# Mutating a minibinder against a Clostridiaceae DUF960 protein

The target was a DUF960 domain-containing protein from Clostridiaceae.

Target sequence: MDRKMFSGNRYMTKGIQTFLRPDLQILLWDLIDGLDVEKDYLQVFKLEMKEEDLKLTHQQENPDYSVSYTVKVDHPSIHQEEKIFVIDDGDYATMMFASEY

Starting minibinder sequence: SEASEEALREFREQFEEYKEAKKEVLEAPLSPKEKVQALIREVFRFGPFFQLIQELLEEAEENGAFSEEEVEEMEEAFEEMAEDIRLLVRALRQ

All structures and binding effects described here were predicted by computation, not measured.

## Step 1: V89I

V89I left predicted affinity essentially unchanged. In binder helix 3, V89 lay against target L27, D30 and L31, whereas isoleucine, longer by one carbon, kept only L27. The extra bulk brought no apparent benefit, and the starting design remained the parent sequence.

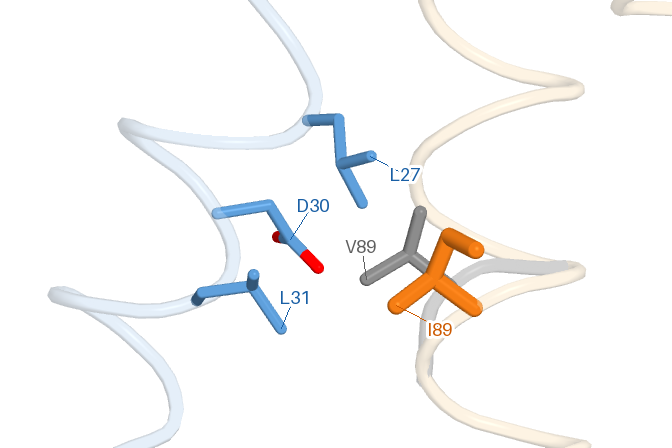
V89I beside target L27, D30 and L31, with the old side chain in gray, the new one in orange and target residues in blue. Throughout, dashed lines are the polar contacts of just the one model drawn; the text goes by what most predictions agree on, which may be fewer bonds.

## Step 2: I40V+F44Y+I85F+R93M

I40V+F44Y+I85F+R93M was predicted to bind worse and was dropped. In the parent sequence, F44 in helix 2 made a backbone hydrogen bond to target R21 and nestled among target D23, L24, L27, V71 and V73, while binder I40 grazed V71. In helix 3, I85 met target D23 and I26, and R93 hydrogen-bonded to the target backbone at L31 and G34. The variant could not be placed reliably on the target, so its contacts were unknown.

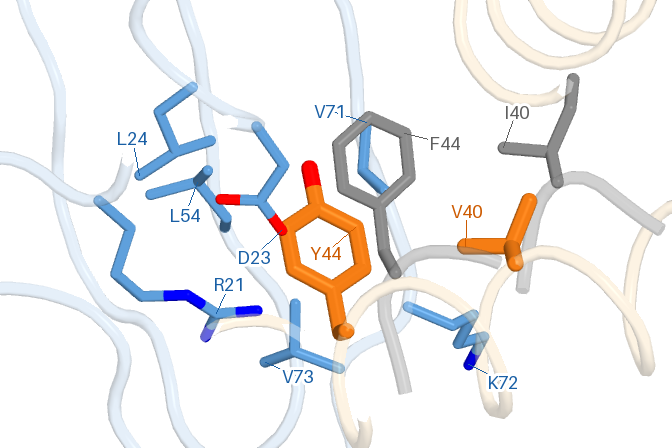
F44Y and I40V with target R21, D23, L24, L54, V71, K72 and V73.

## Step 3: F50H

With F50H, predicted affinity increased, and the variant became the parent sequence. The phenylalanine in helix 2 had pressed against target P22, D23 and I26, which histidine only brushed. Elsewhere, binder E58 gained a hydrogen bond to target Q17, and binder F78 settled onto target P22. A smaller, more polar ring may have suited the acidic D23 and let neighboring side chains approach the target.

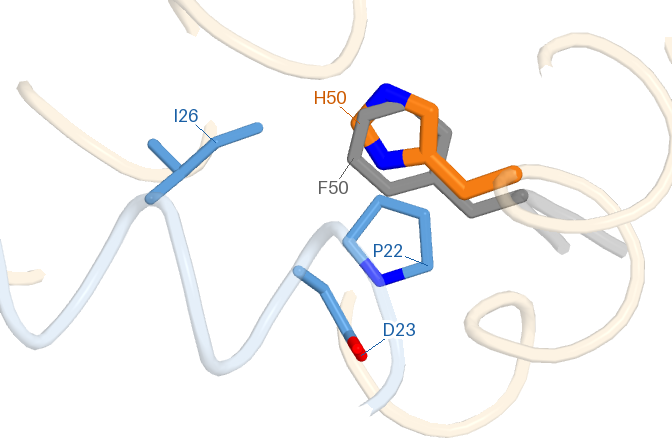
F50H with target P22, D23 and I26.

## Step 4: R45S+P48A

R45S+P48A ranked worse and was not kept. In helix 2, R45 had lightly touched target D74 and H75, and serine reached only H75. Binder P48 had rested on target R21, but alanine met target H75 instead. Binder Q54, E58 and V89 also lost their respective contacts with target P22, Q17 and L27. Proline constrains the backbone, so replacing it may have changed how the helix lay, although the mutations were not tested separately.

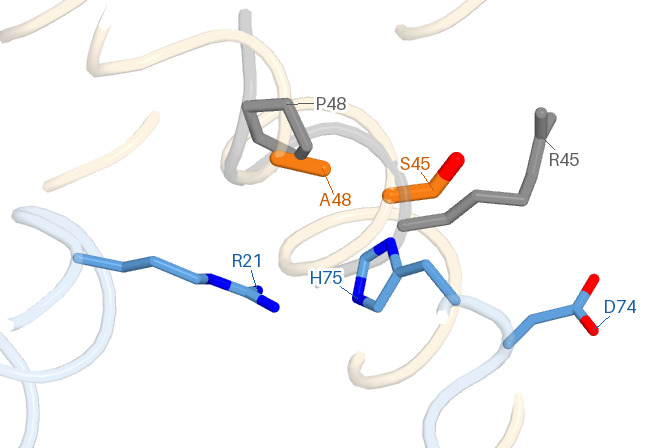
P48A and R45S with target R21, D74 and H75.

## Step 5: E55N

E55N made no appreciable difference to predicted binding. Neither glutamate nor asparagine at this helix 2 position had a lasting contact with the target, which probably explains why removing the charge mattered little. Binder R93 lost its hydrogen bond to the backbone of target G34 at no evident cost. The parent sequence stayed as it was.

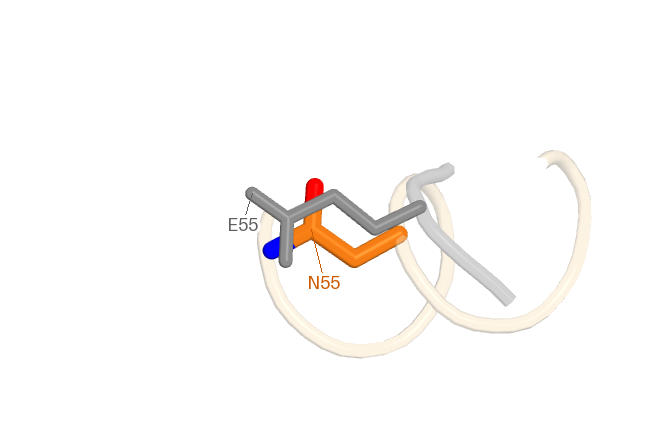
E55N, with no target residue near enough to draw.

## Step 6: R45K+G47N+I85K+R90T

R45K+G47N+I85K+R90T was predicted to destabilize the complex greatly and was discarded. Binder R45, G47 and R90 had made only glancing contacts, but I85 had sat against target D23, I26 and L27. Placing a charged lysine against the nonpolar I26 and L27 could have been costly. However, no dependable pose emerged, and the other mutations may have contributed.

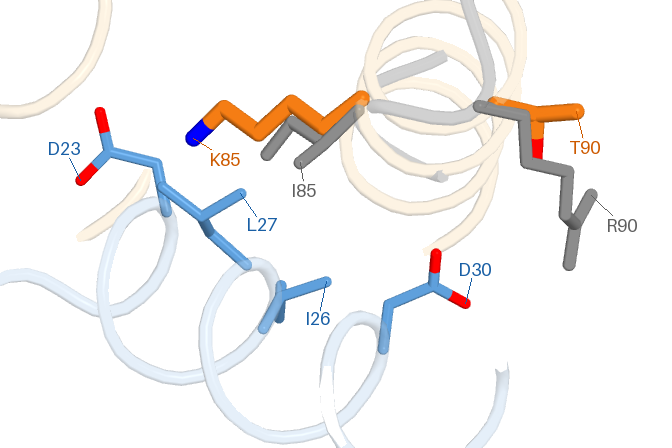
I85K and R90T, with the variant laid onto the parent sequence's pose, beside target D23, I26, L27 and D30.

## Step 7: F44W+R45H+H50S+Q54I

F44W+R45H+H50S+Q54I ranked about level with the parent sequence and was not adopted. Among these helix 2 residues, W44 kept the backbone hydrogen bond to target R21, traded target V71 for contacts including L54 and S77, and bonded to the backbone of target H75. H45 hydrogen-bonded to target D74, S50 skimmed target P22 and D23, and I54 stayed on P22. Binder F78 and A82 also reached target I26. A richer set of contacts thus did not guarantee higher predicted affinity.

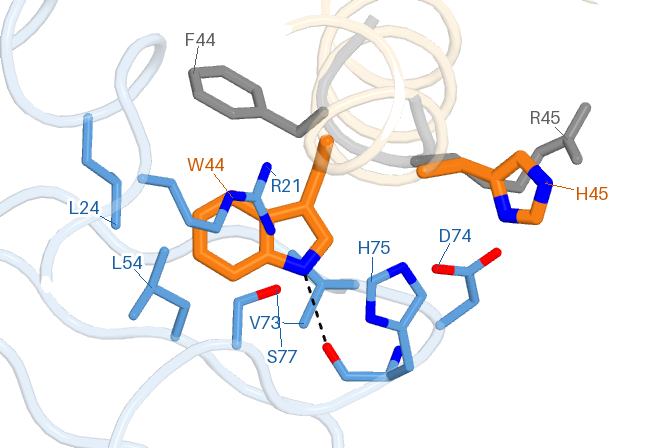
F44W and R45H with target R21, L24, L54, V73, D74, H75 and S77.

## Step 8: L87F

Predicted affinity decreased with L87F, so leucine was retained. Neither side chain at this helix 3 position engaged the target consistently, but binder V89 lost its contact with target L31. The larger ring may have disturbed the binder's own packing, an indirect effect that the contacts could not establish.

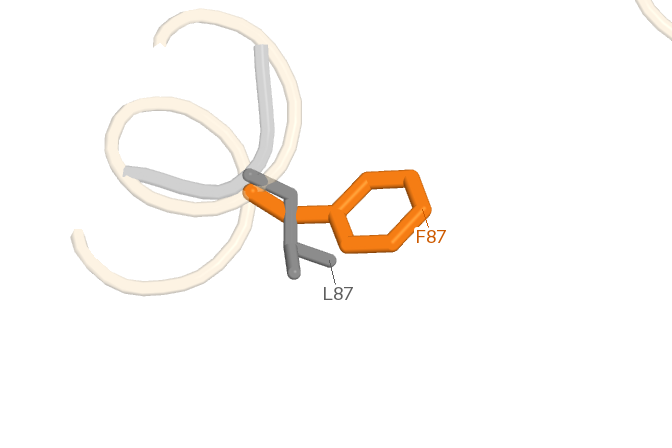
L87F, with no target residue within drawing distance.

## Step 9: G47H+Q51Y+Q54Y+I85R

By the model, G47H+Q51Y+Q54Y+I85R was far less likely to bind, and it was set aside. In helix 2, G47 had lain close to target R21 and D23, while Q51 and Q54 rested on target P22. The variant had no trustworthy bound structure. Bulky rings may have crowded this surface, and arginine at binder position 85, like lysine earlier, put a charge where isoleucine had covered target I26 and L27.

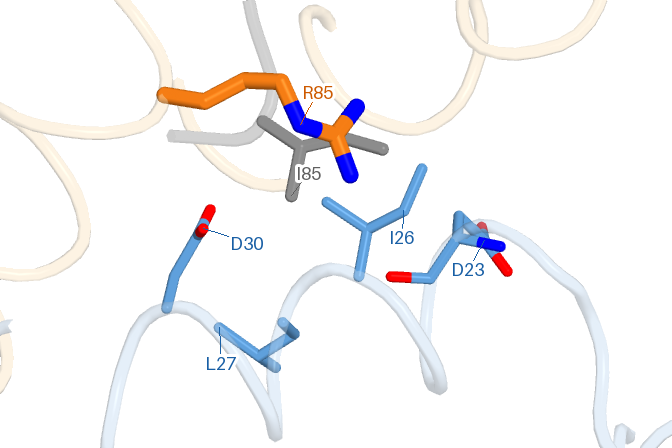
I85R with target D23, I26, L27 and D30.

## Step 10: F44Y+V89I

F44Y+V89I ranked far worse and was rejected. Binder F44 had fitted among target L24, V71 and V73, and V89 against target L27 and L31, but the variant's placement was too uncertain to read. Since V89I alone had been neutral in the starting design, tyrosine was the likelier cause. Its hydroxyl may have lacked a partner in that nonpolar site, although the mutations could also have acted together.

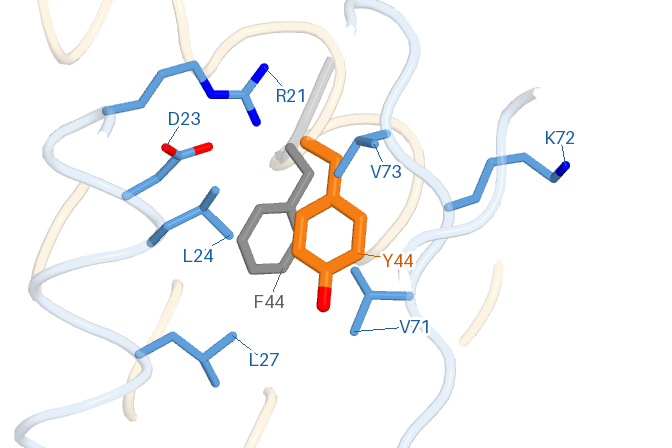
F44Y, with the variant laid onto the parent sequence's pose, among target R21, D23, L24, L27, V71, K72 and V73.

## Step 11: R41A+R86M+L92A+R93V

R41A+R86M+L92A+R93V was predicted to destabilize the complex and was not carried forward. In helix 2, A41 only grazed target K72, where arginine had rested. In helix 3, M86 kept target D30 but left I26, A92 lost its light contact with target Y69 and V71, and V93 retained only target G34, without arginine's hydrogen bonds.

The binder shifted, bringing its K33 and V36 onto target Y69. Binder F44 lost its bond to target R21, and Q51 and Q54 left target P22, suggesting that the shorter side chains no longer held the original orientation.

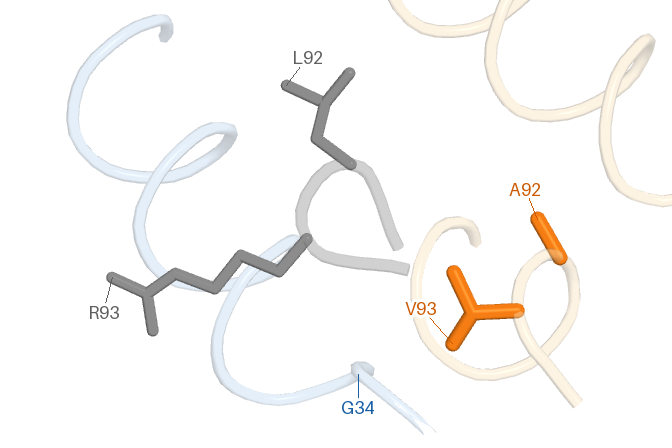
R93V and L92A near target G34, with the old binder laid onto the new pose.

## Step 12: V89A

V89A was predicted to stabilize the complex greatly and gave the new parent sequence. Valine had contacted target L27 and L31, whereas alanine sat against target D30. Binder R93 gained a salt bridge to D30 while losing its bond to target G34, and binder F44 lost target V73. Valine and isoleucine both branch next to the backbone, so the smaller, helix-favoring alanine may have let helix 3 seat more comfortably than either.

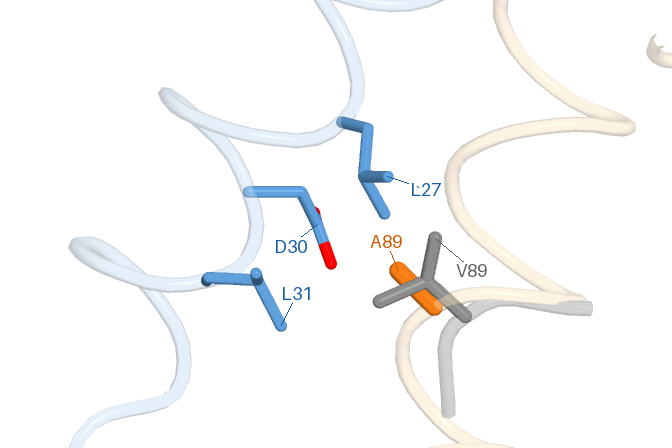
V89A with target L27, D30 and L31.

## Step 13: F44I+G47S+F78Y+L92V

Predicted affinity decreased sharply with F44I+G47S+F78Y+L92V, and the parent sequence was kept. Binder I44 preserved the backbone bond to target R21 and touched target V71 and V73, but gave up phenylalanine's contacts with target D23, L24 and L27. In helix 3, Y78 loosened on target P22, and V92 withdrew from target V71 and scarcely reached Y69. New hydrogen bonds from binder S47 to target R21 and D23 apparently could not offset the lost packing.

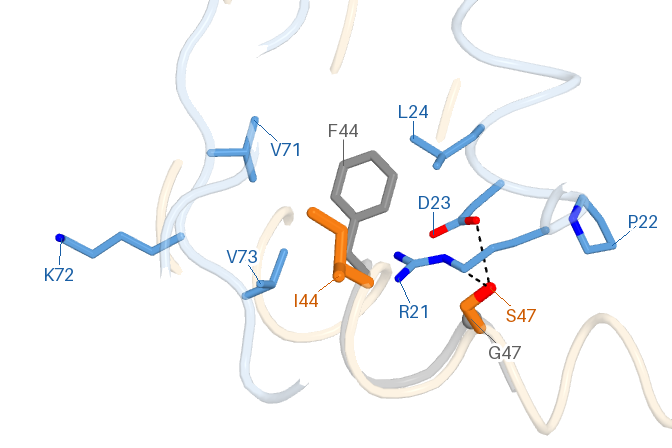
F44I and G47S with target R21, P22, D23, L24, V71, K72 and V73.

## Step 14: R93A

R93A was predicted to bind far worse, so arginine stayed. Near the end of helix 3, it had formed a salt bridge with target D30, hydrogen-bonded to that residue's backbone and lain along target L31, G34 and Y69. Alanine made only faint contact with L31 and Y69, and binder R41 also lost target D74. This single mutation showed the arginine's importance in the model, probably owing to both its charge and its reach.

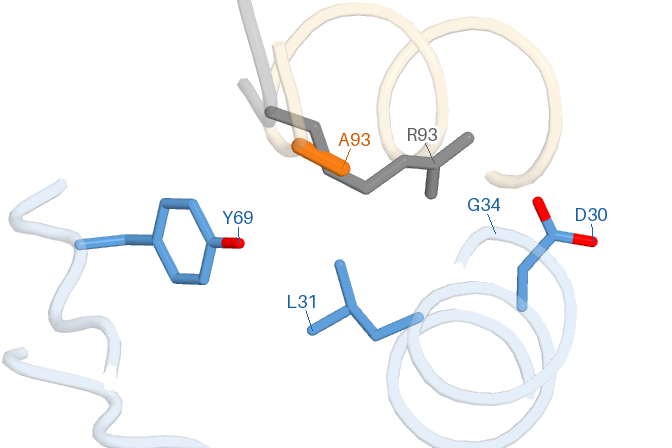
R93A with target D30, L31, G34 and Y69.

## Step 15: F44S+L92Y

F44S+L92Y made binding much less likely, by the model, and was dropped. No convincing pose was found. Serine was probably too small and polar to replace binder F44 against target L24, L27 and V71. Tyrosine may also have fitted poorly where binder L92 had met target Y69 and V71.

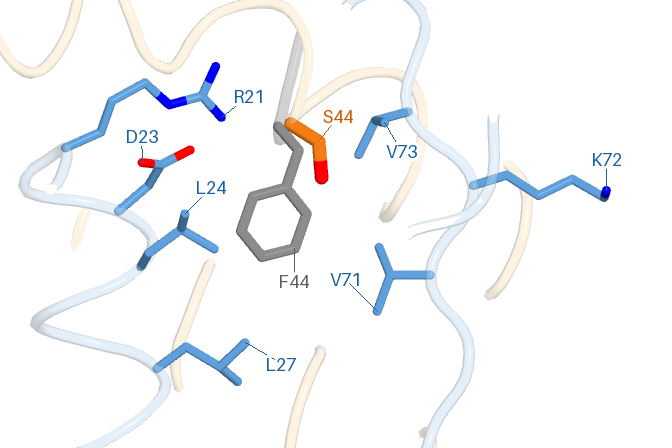
F44S, with the variant laid onto the parent sequence's pose, among target R21, D23, L24, L27, V71, K72 and V73.

## Step 16: E20R+E58Q+F66Y+I85V

E20R+E58Q+F66Y+I85V ranked better and became the parent sequence. Binder V85 preserved isoleucine's contacts with target D23, I26 and L27. Binder position 20 in helix 1 and position 66 in a loop had no persistent target contact before or after. At binder position 58, the hydrogen bond to target Q17 faded to a light touch, and binder I40 and R41 lost target V71 and D74, respectively. These contacts did not explain the gain.

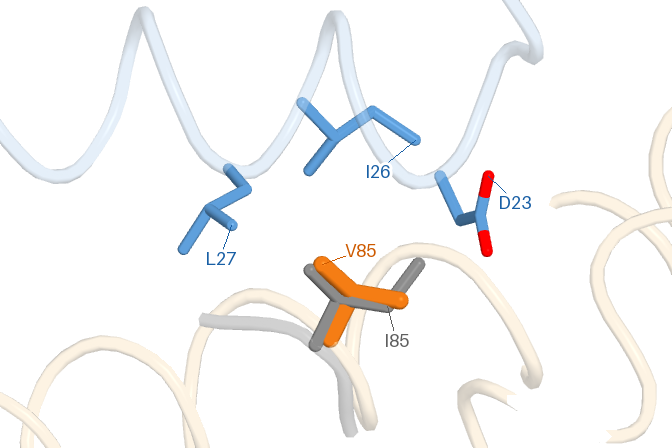
I85V with target D23, I26 and L27.

## Step 17: R45I+Q51F+A82T+R86M

R45I+Q51F+A82T+R86M caused a large decrease in predicted affinity and was discarded. In helix 2, R45 had contacted target D74, and Q51 target P22. In helix 3, A82 had brushed target I26, and R86 had lain across target I26 and D30. Removing arginines beside acidic residues may have weakened charge complementarity, but without a reliable pose no single cause could be identified.

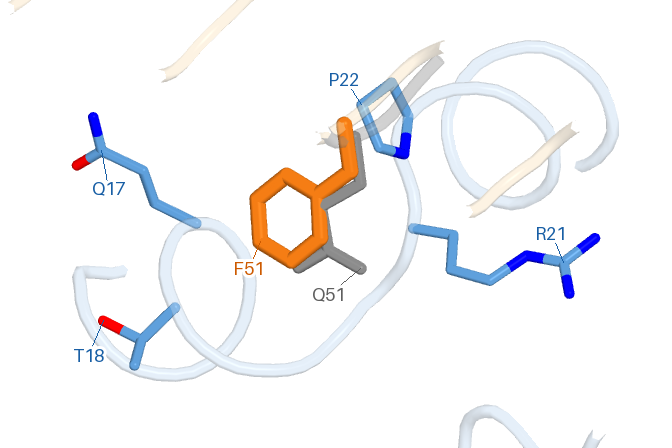
Q51F with target Q17, T18, R21 and P22.

## Step 18: A28S+L88A

A28S+L88A was predicted to bind better, and both mutations were kept. Neither binder position 28, in a loop, nor position 88, in helix 3, held a stable target contact before or after. An adjustment within the binder's own fold was possible, but the contacts left the improvement unexplained.

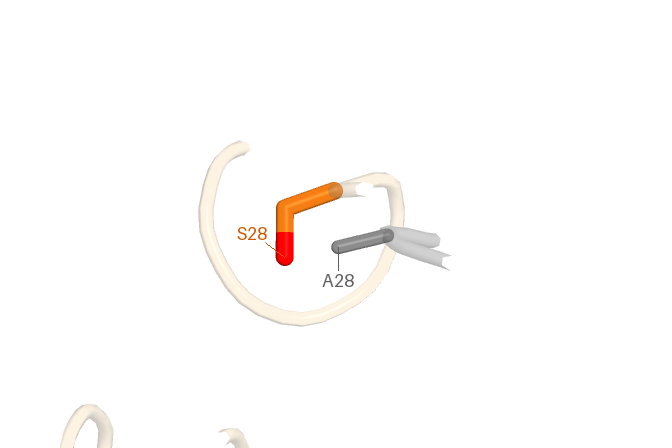
A28S, with no target residue close enough to show.

## The resulting design

The best design came from step 18 and carried E20R+A28S+F50H+E58Q+F66Y+I85V+L88A+V89A. It ranked far better than the starting design, and its interface was predicted with confidence.

Final sequence: SEASEEALREFREQFEEYKRAKKEVLESPLSPKEKVQALIREVFRFGPFHQLIQELLQEAEENGAYSEEEVEEMEEAFEEMAEDVRLAARALRQ

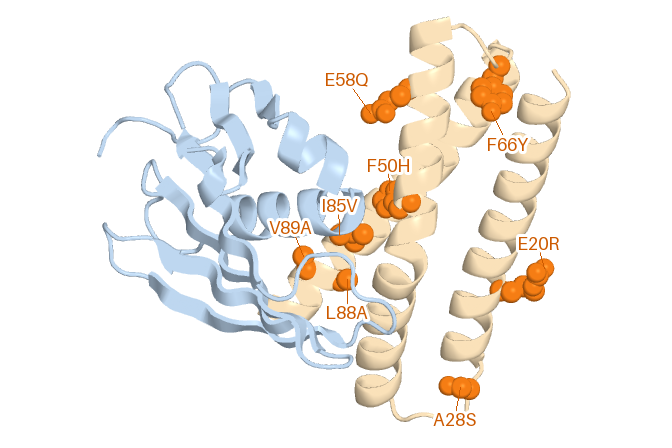
The whole final complex, with the target in pale blue, the binder in pale orange and side chains that differ from the start as orange spheres.

## What the predictions favored against this target

On binder helix 3, the predictions favored a long, positive side chain at position 93 and a small one at 89, each supported by a single mutation with a large effect. R93 and R90 formed salt bridges with target D30, while binder A89 and R86 lay against it. Aliphatic side chains completed this face: valine or isoleucine at 85 against target I26 and L27, and leucine at 92 against target Y69 and V71.

On helix 2, they favored phenylalanine at 44, spanning target L24, L27 and V71, with tryptophan tolerated in one combination. Histidine was preferred to phenylalanine at 50, where it joined binder Q51, Q54 and F78 around target P22.

The predictions argued against shortening binder R93 or placing phenylalanine at 87. Tyrosine, isoleucine or serine at 44, a charged or aromatic residue at 85, and replacements for G47 also appeared only in worse-ranked designs, though always alongside other mutations. Overall, the model seemed to favor a close nonpolar fit and positive charge beside target D30 over added bulk or extra hydrogen bonds.